# Single replacements in a minibinder against Endoribonuclease YbeY

A glutamate on a strand was the most distinctive residue of this site: a short run of the binder's backbone hydrogen-bonded to it, while greasy and aromatic side chains settled around it. The target was Endoribonuclease YbeY from the Parcubacteria group, and YbeY proteins are known as bacterial enzymes involved in ribosomal RNA maturation. The binder was a 77-residue minibinder.

Target sequence: MEKKFARMKNDILGKNYSLSIAYVTPAKSRELNKKYRKKDKATNVLAFPLRKDMGELVLCPGVIKKEAKNFGRTFEQFLGFLVIHGMLHLKGGQHSSKMGREEEKYDKKYFSRDRRRVIRNPRRGGRIPKRRNES

Starting binder sequence: MLLYIYLHIFLESPDPKEQEKAREEVLKILRENGVKEKDVKKVEKKMKEYLGKNMSAKQKDEIMKLVARLFKNAQQQ

The predicted pose of the binder on its target:
């Protein structure tokens, strides 16, 4: 897992980018989210672009495990997505169709083989989040 | 670990108590991640030189690069 994150970092952010990945409790996640985002709750990932070539991702495994169940994904699958998502934010990405396409691109590049290996897992038993295209 | 967040707090907080705690956390994290004690002492000395002073953007960048280099080197050994 960590070797894959290092390759992803070089690919998304560049070899000269200095990235730190921290895993924290829900209490610490809530503290950081409140202090720096003014949201008094724990969250799955926080991205801190501290300098142009330096940043930190703060991941909360407790929140990630809970949310992974809600999306019908394993912890490892959802963690991988959140790391990609966080790196794209550090790069300067905004929530957009372009960011969604980049997320899918990197997820396929680094994690599609793992999904294919877990073929016998029927993870689509109607637990897909409700999302309607109303526009 | 939160290495770069504590380093940022040290460099940018106006509160000397918050700066001192952040300095201690940075040094602790460097030791825990295999940075040699002589290099930790070098970081400590440089941080003490700037504690409670207005640092220029260049001085902040120098400390950030030093810590990042030492951390990166320790991860590659």

The glutamate is the target's E56. In the starting model, the backbones of the binder's L2, L3, Y4 and I5 all hydrogen-bonded to it. Around it, the target offered a mostly nonpolar surface (A22, V24, L32, F48, L50, M54 and V58), edged by polar and charged residues such as S18, K28, K35 and R51. The binder met this surface mainly with its N-terminal loop and helix 1, with M64 on helix 4 resting on R51 and M54, and E18 on helix 2 forming a salt bridge with K35.

Computation alone, not experiment, supplied the structures and the verdict on whether each replacement strengthened, weakened or maintained binding. Whether any of these designs truly binds is unknown. Each mutant carried one replacement and was compared with the incumbent, the best design up to that point.

## H8Y

H8, on helix 1 of the binder, packed against the target's L50. The replacement put a larger, aromatic tyrosine there.

With H8Y in place, the binder's engagement with the target would likely be preserved, and the incumbent stayed. Y8 still packed on L50, although Y4 lost its hydrogen bond to S18. One aromatic ring had taken over from another, which may be why little changed.

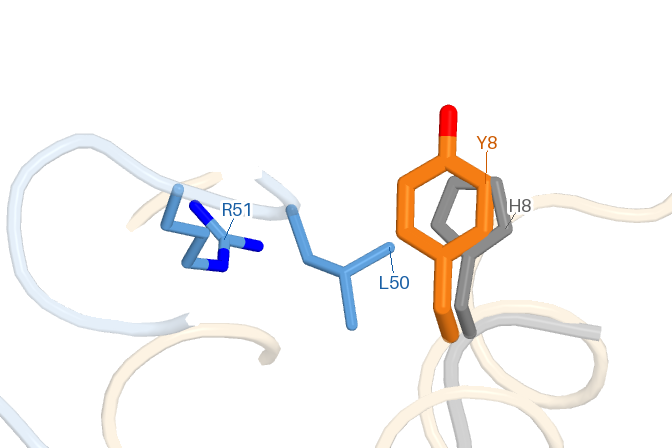
Close-up of H8Y, with the old side chain in gray, the new one in orange, and the target's L50 and R51 in blue. Dashes in these pictures mark polar contacts in a single prediction; the text counts only contacts that most of the models share.

## L2I

L2, in the N-terminal loop, packed on the target's A22, V24, K28, L32 and V58, and its backbone hydrogen-bonded to E56. Isoleucine has the same number of carbons in a different branching pattern.

For the L2I mutant, binding to the target probably persisted unchanged, so the incumbent was kept. I2 retained packing on L32 and V58 only, and the backbone hydrogen bond was no longer seen. The similar size and greasiness of the two side chains may have offset this, though the contacts alone would have suggested a cost.

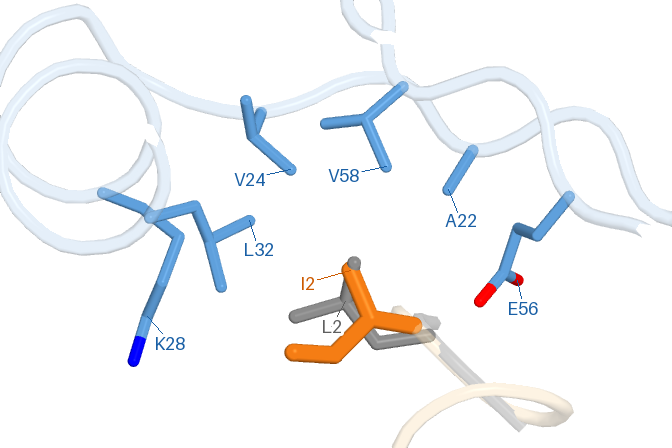
Close-up of L2I beside the target's A22, V24, K28, L32, E56 and V58.

## Y4T

Y4, on helix 1, hydrogen-bonded to the target's S18 and packed on S18, L19, S20, M54 and E56; its backbone also bonded to E56. Threonine keeps a hydroxyl but has no ring.

Given Y4T, the model expected diminished binding, and the incumbent remained. The position of T4 was too uncertain for its contacts to be read. Losing the broad aromatic surface is a plausible reason.

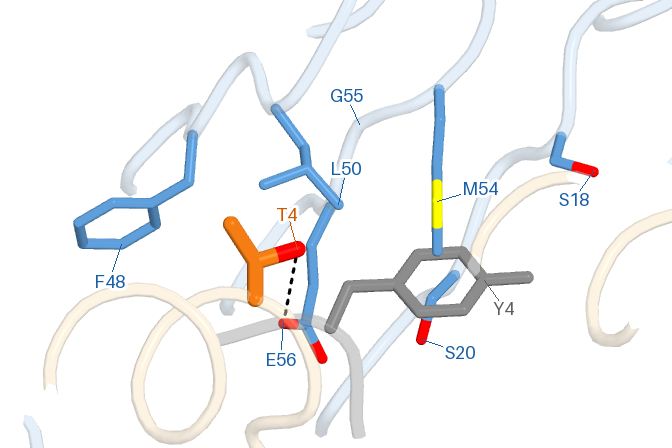
Close-up of Y4T near the target's S18, S20, F48, L50, M54, G55 and E56.

## M64Y

M64, on helix 4, packed on the target's R51 and M54. The replacement exchanged a flexible, nonpolar chain for an aromatic ring carrying a hydroxyl.

With tyrosine at 64, engagement with the target was predicted to be preserved, and the incumbent was not displaced. Y64 packed on the same two residues. Its ring probably supplied enough nonpolar surface to stand in for methionine.

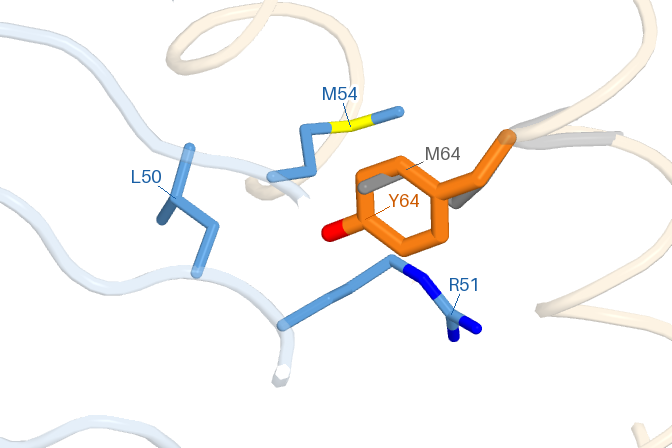
Close-up of M64Y, the old binder laid onto the new pose, with the target's L50, R51 and M54.

## Y4N

At helix 1 position 4, asparagine replaced the tyrosine that bonded to S18, packed on S18, L19, S20, M54 and E56, and made a backbone hydrogen bond to E56. Asparagine is small and polar.

For the Y4N mutant, predicted binding deteriorated, leaving the incumbent in place. No reliable position emerged for N4. A short amide probably cannot replace the ring's packing surface.

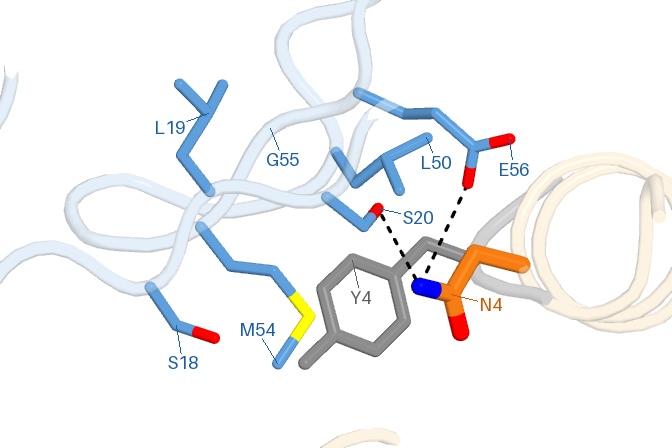
Close-up of Y4N with the target's S18, L19, S20, L50, M54, G55 and E56.

## I9V

I9, farther along helix 1, came only marginally near the target's K35 and Y36. Valine is one carbon shorter and equally nonpolar.

Given I9V, the model expected unaltered binding, and the incumbent carried on. V9 made no lasting contact with the target. Because I9 had contributed so little directly, trimming it probably had little to disturb.

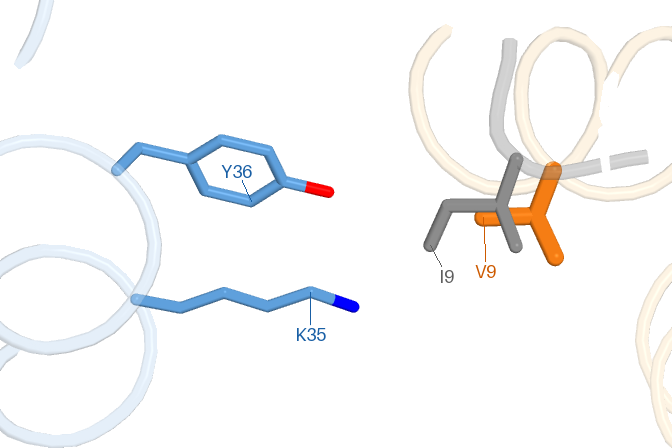
Close-up of I9V by the target's K35 and Y36.

## M64W

Here tryptophan, the bulkiest natural side chain, replaced M64 on helix 4, which packed on the target's R51 and M54.

With M64W, the binder's engagement was again predicted to be preserved, and the incumbent stayed. The placement of W64 was uncertain, so the model does not show what, if anything, replaced methionine's contacts. Its large nonpolar surface may have compensated, but this remains a guess.

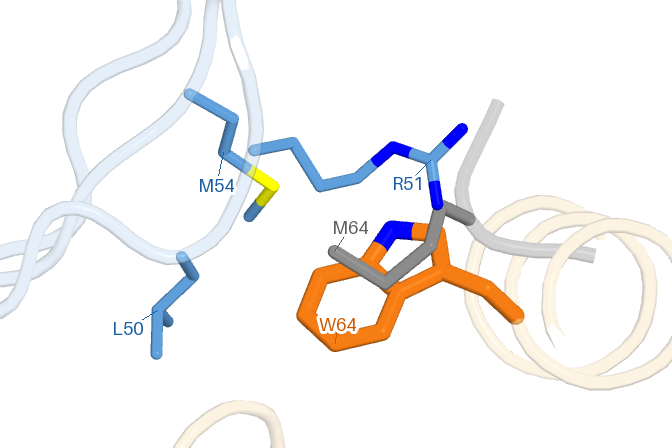
Close-up of M64W around the target's L50, R51 and M54.

## I5V

I5, on helix 1, packed on the target's L32, F48 and E56, while its backbone hydrogen-bonded to E56. Valine trimmed the side chain by one carbon and kept it nonpolar.

For the I5V mutant, binding probably improved by a large margin, and this design became the new incumbent. V5 packed on F48 and kept its backbone hydrogen bond to E56. Elsewhere, Y4 gained packing on G55, L7 on L50 and H8 on F48. These neighboring gains may have contributed, but the contacts do not fully explain so large a change.

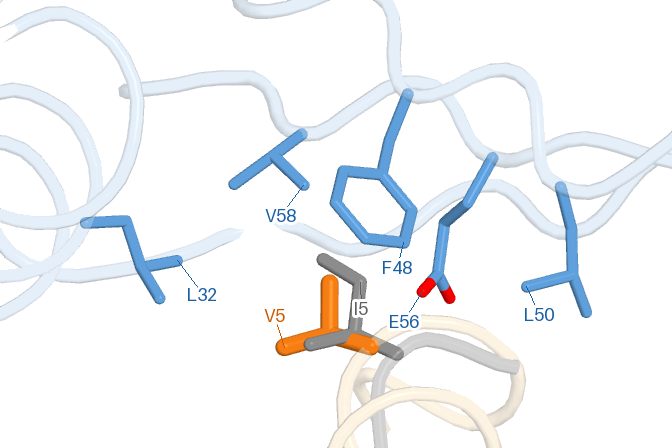
Close-up of I5V among the target's L32, F48, L50, E56 and V58.

## M64Q

In the V5 incumbent, M64 packed on the target's L50, R51 and M54. Glutamine is of similar length but ends in a polar amide.

Given M64Q, the model expected diminished binding, and the incumbent was retained. Q64 touched the same three residues, so the contact list does not account for the loss. A polar amide is probably a poorer partner than methionine for the nonpolar L50 and M54.

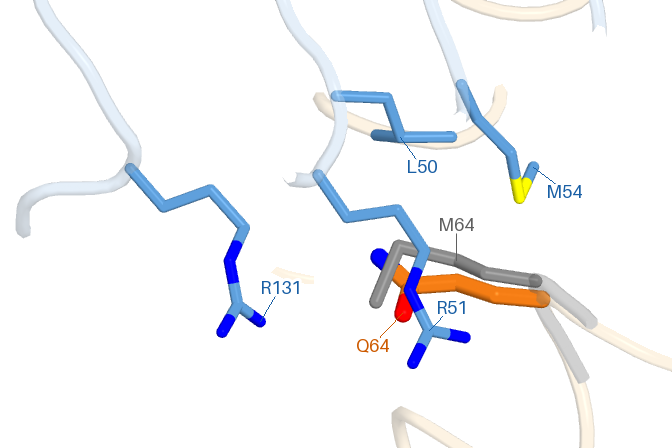
Close-up of M64Q with the target's L50, R51, M54 and R131.

## Y4F

In the incumbent, Y4 hydrogen-bonded to S18, packed on S18, S20, L50, M54, G55 and E56, and made its backbone hydrogen bond to E56. Phenylalanine keeps the ring and removes only the hydroxyl.

With Y4F, engagement with the target would likely be impaired, so the incumbent held. F4 kept all the packing and the backbone hydrogen bond, but not the bond to S18. Loss of that polar contact is the likeliest reason.

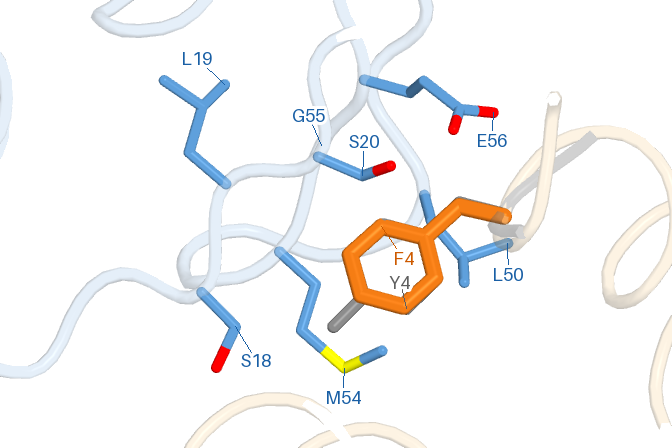
Close-up of Y4F facing the target's S18, L19, S20, L50, M54, G55 and E56.

## H8L

In the V5 background, H8 packed on the target's Y36, F48 and L50. Leucine exchanged its polar ring for a flexible, fully nonpolar chain.

For the H8L mutant, binding to the target probably improved, and the design became the new incumbent. L8 packed on Y36 alone, and L2 lost its packing on L32, so contact counting would not have predicted the gain. A nonpolar side chain may simply suit this mostly nonpolar patch better than histidine.

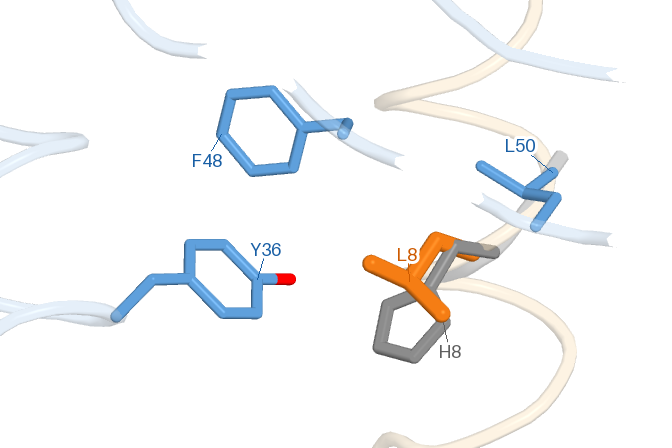
Close-up of H8L next to the target's Y36, F48 and L50.

## Y6F

Y6, on helix 1, only grazed the target's K28. Phenylalanine removed its hydroxyl and kept the ring.

Given Y6F, the model expected unaltered binding, and the incumbent was kept. F6 had no lasting contact with the target. The hydroxyl probably did little at an interface the residue hardly reached.

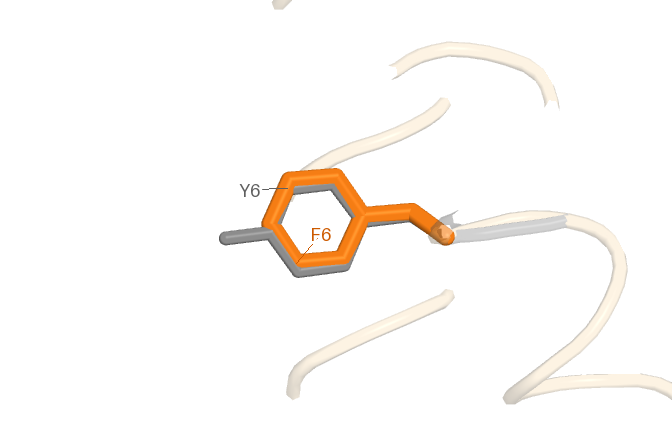
Close-up of Y6F, the old binder laid onto the new pose, with no target residue close enough to be drawn.

## Y4R

Arginine, long and positively charged, replaced Y4, which still bonded to S18, packed on S18, S20, L50, M54, G55 and E56, and used its backbone to bond to E56.

With Y4R, predicted engagement with the target was severely impaired, and the incumbent stayed. R4 could not be placed with confidence. Although E56 is negatively charged, a charged side chain probably fits poorly where an aromatic ring had met L50 and M54.

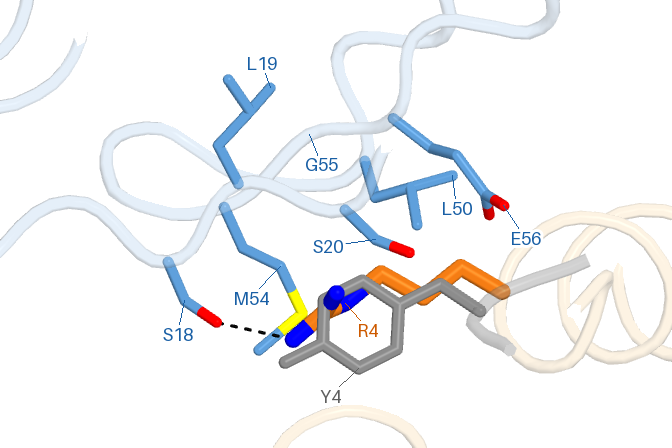
Close-up of Y4R near the target's S18, L19, S20, L50, M54, G55 and E56.

## Y4Q

Glutamine offered a neutral, polar alternative to the same Y4, with its hydrogen bond to S18, its packing on S18, S20, L50, M54, G55 and E56, and its backbone bond to E56.

For the Y4Q mutant, binding probably deteriorated sharply, and the incumbent was retained. Q4 likewise had no dependable position. Its amide could in principle hydrogen-bond, but it lacks the ring's nonpolar surface.

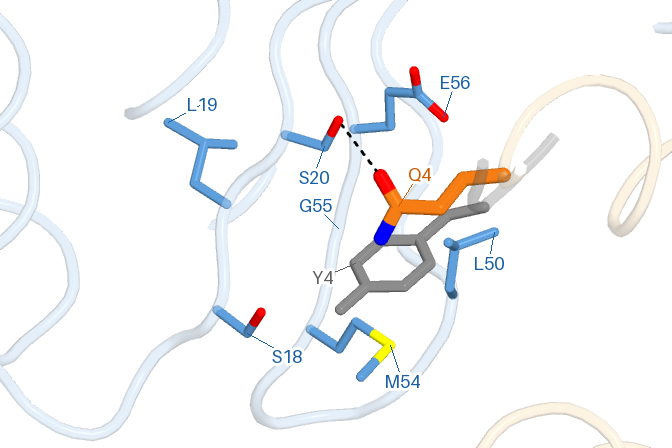
Close-up of Y4Q with the target's S18, L19, S20, L50, M54, G55 and E56.

## V5I

This replacement restored isoleucine at position 5, now with L8 nearby. V5 packed on the target's F48, and its backbone hydrogen-bonded to E56.

Given V5I, the model expected unaltered binding, so the incumbent kept V5. I5 made the same contacts. Elsewhere, A68 gained a backbone hydrogen bond to S18 and K72 packed on N16, while L7 lost its packing on L50. Both side chains are nonpolar and close in size, which may explain the tie.

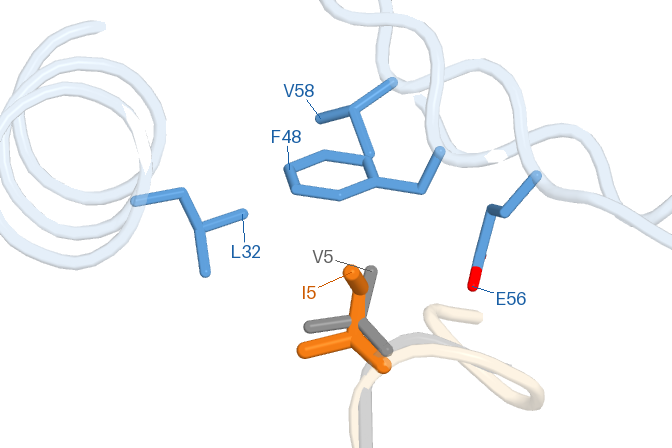
Close-up of V5I among the target's L32, F48, E56 and V58.

## F71K

F71, on helix 4, packed on the target's S20. Lysine replaced this aromatic side chain with a long, positively charged one.

With F71K, the binder's engagement with the target would likely be enhanced, and this mutant became the new incumbent. K71 still packed on S20, and its side chain hydrogen-bonded to the backbone of L19. That added polar contact is a reasonable explanation.

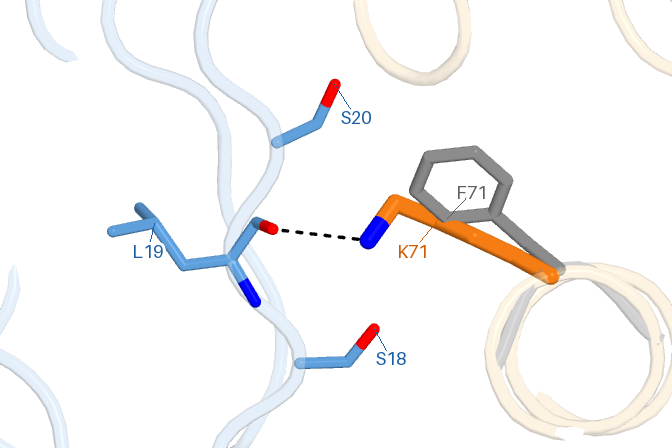
Close-up of F71K, the old binder laid onto the new pose, with the target's S18, L19 and S20.

## L3P

L3, at the start of helix 1, met the target through a backbone hydrogen bond to E56. Proline is nonpolar too, but its ring closes onto the backbone.

For the L3P mutant, binding probably deteriorated greatly, and the incumbent stood. P3 only skirted S20 and E56. The backbone bond from L2 to E56, Y4's packing on S18 and K71's bond to L19 also disappeared, although Y6 gained a hydrogen bond to K28 and I9 packed on K35. Proline's constrained backbone probably disrupted this segment.

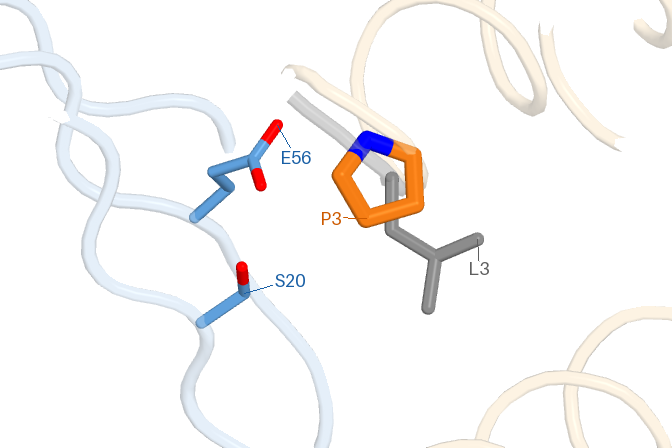
Close-up of L3P beside the target's S20 and E56.

## The final design

The best design overall was the F71K mutant, which also carried I5V and H8L. It was predicted to bind far better than the starting design.

Final binder sequence: MLLYVYLLIFLESPDPKEQEKAREEVLKILRENGVKEKDVKKVEKKMKEYLGKNMSAKQKDEIMKLVARLKKNAQQQ

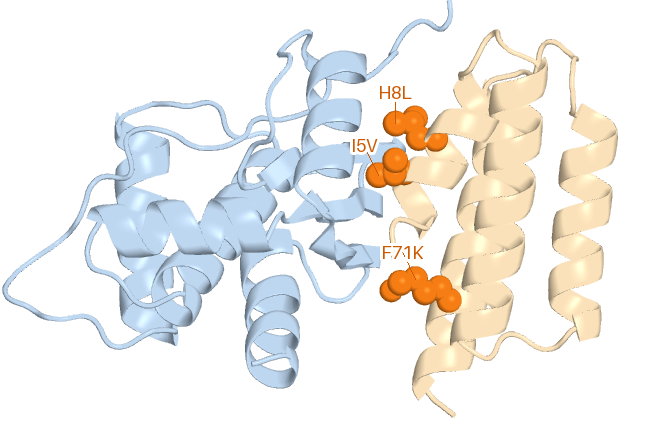
The whole final complex, with the target in pale blue, the binder in pale orange, and the side chains that differ from the start (V5, L8 and K71) as orange spheres.

## What this target wants from a binder

The predictions favor a binder whose N-terminal segment keeps its backbone against the target's E56. In the final model, L2, L3, Y4 and V5 all hydrogen-bonded to it this way, and proline at position 3 should be avoided.

Position 4 calls for tyrosine. It combines an aromatic surface for L50 and M54 with a hydrogen bond to S18; phenylalanine kept only the packing, and threonine, asparagine, glutamine and arginine also ranked lower.

Position 5 wants a modest nonpolar side chain facing F48. Valine brought a large predicted gain over isoleucine beside H8, yet the two tied beside L8, so the preference appears to depend on context. At position 8, leucine was favored over histidine near Y36 and L50; tyrosine had merely matched histidine, but in the earlier I5 background.

On helix 4, position 64 favors a nonpolar or aromatic side chain over L50, R51 and M54. Tyrosine and tryptophan held level with methionine in the starting background, while glutamine fell behind in the V5 background. Position 71 favors lysine, which can reach the backbone of L19.

Charged residues around the rim also appear useful. The final model paired the binder's E12 with R131, E18 with K35, K60 with E134 and D61 with R51, although none of these was tested by replacement. Charge is best kept to such pairings and away from the nonpolar center.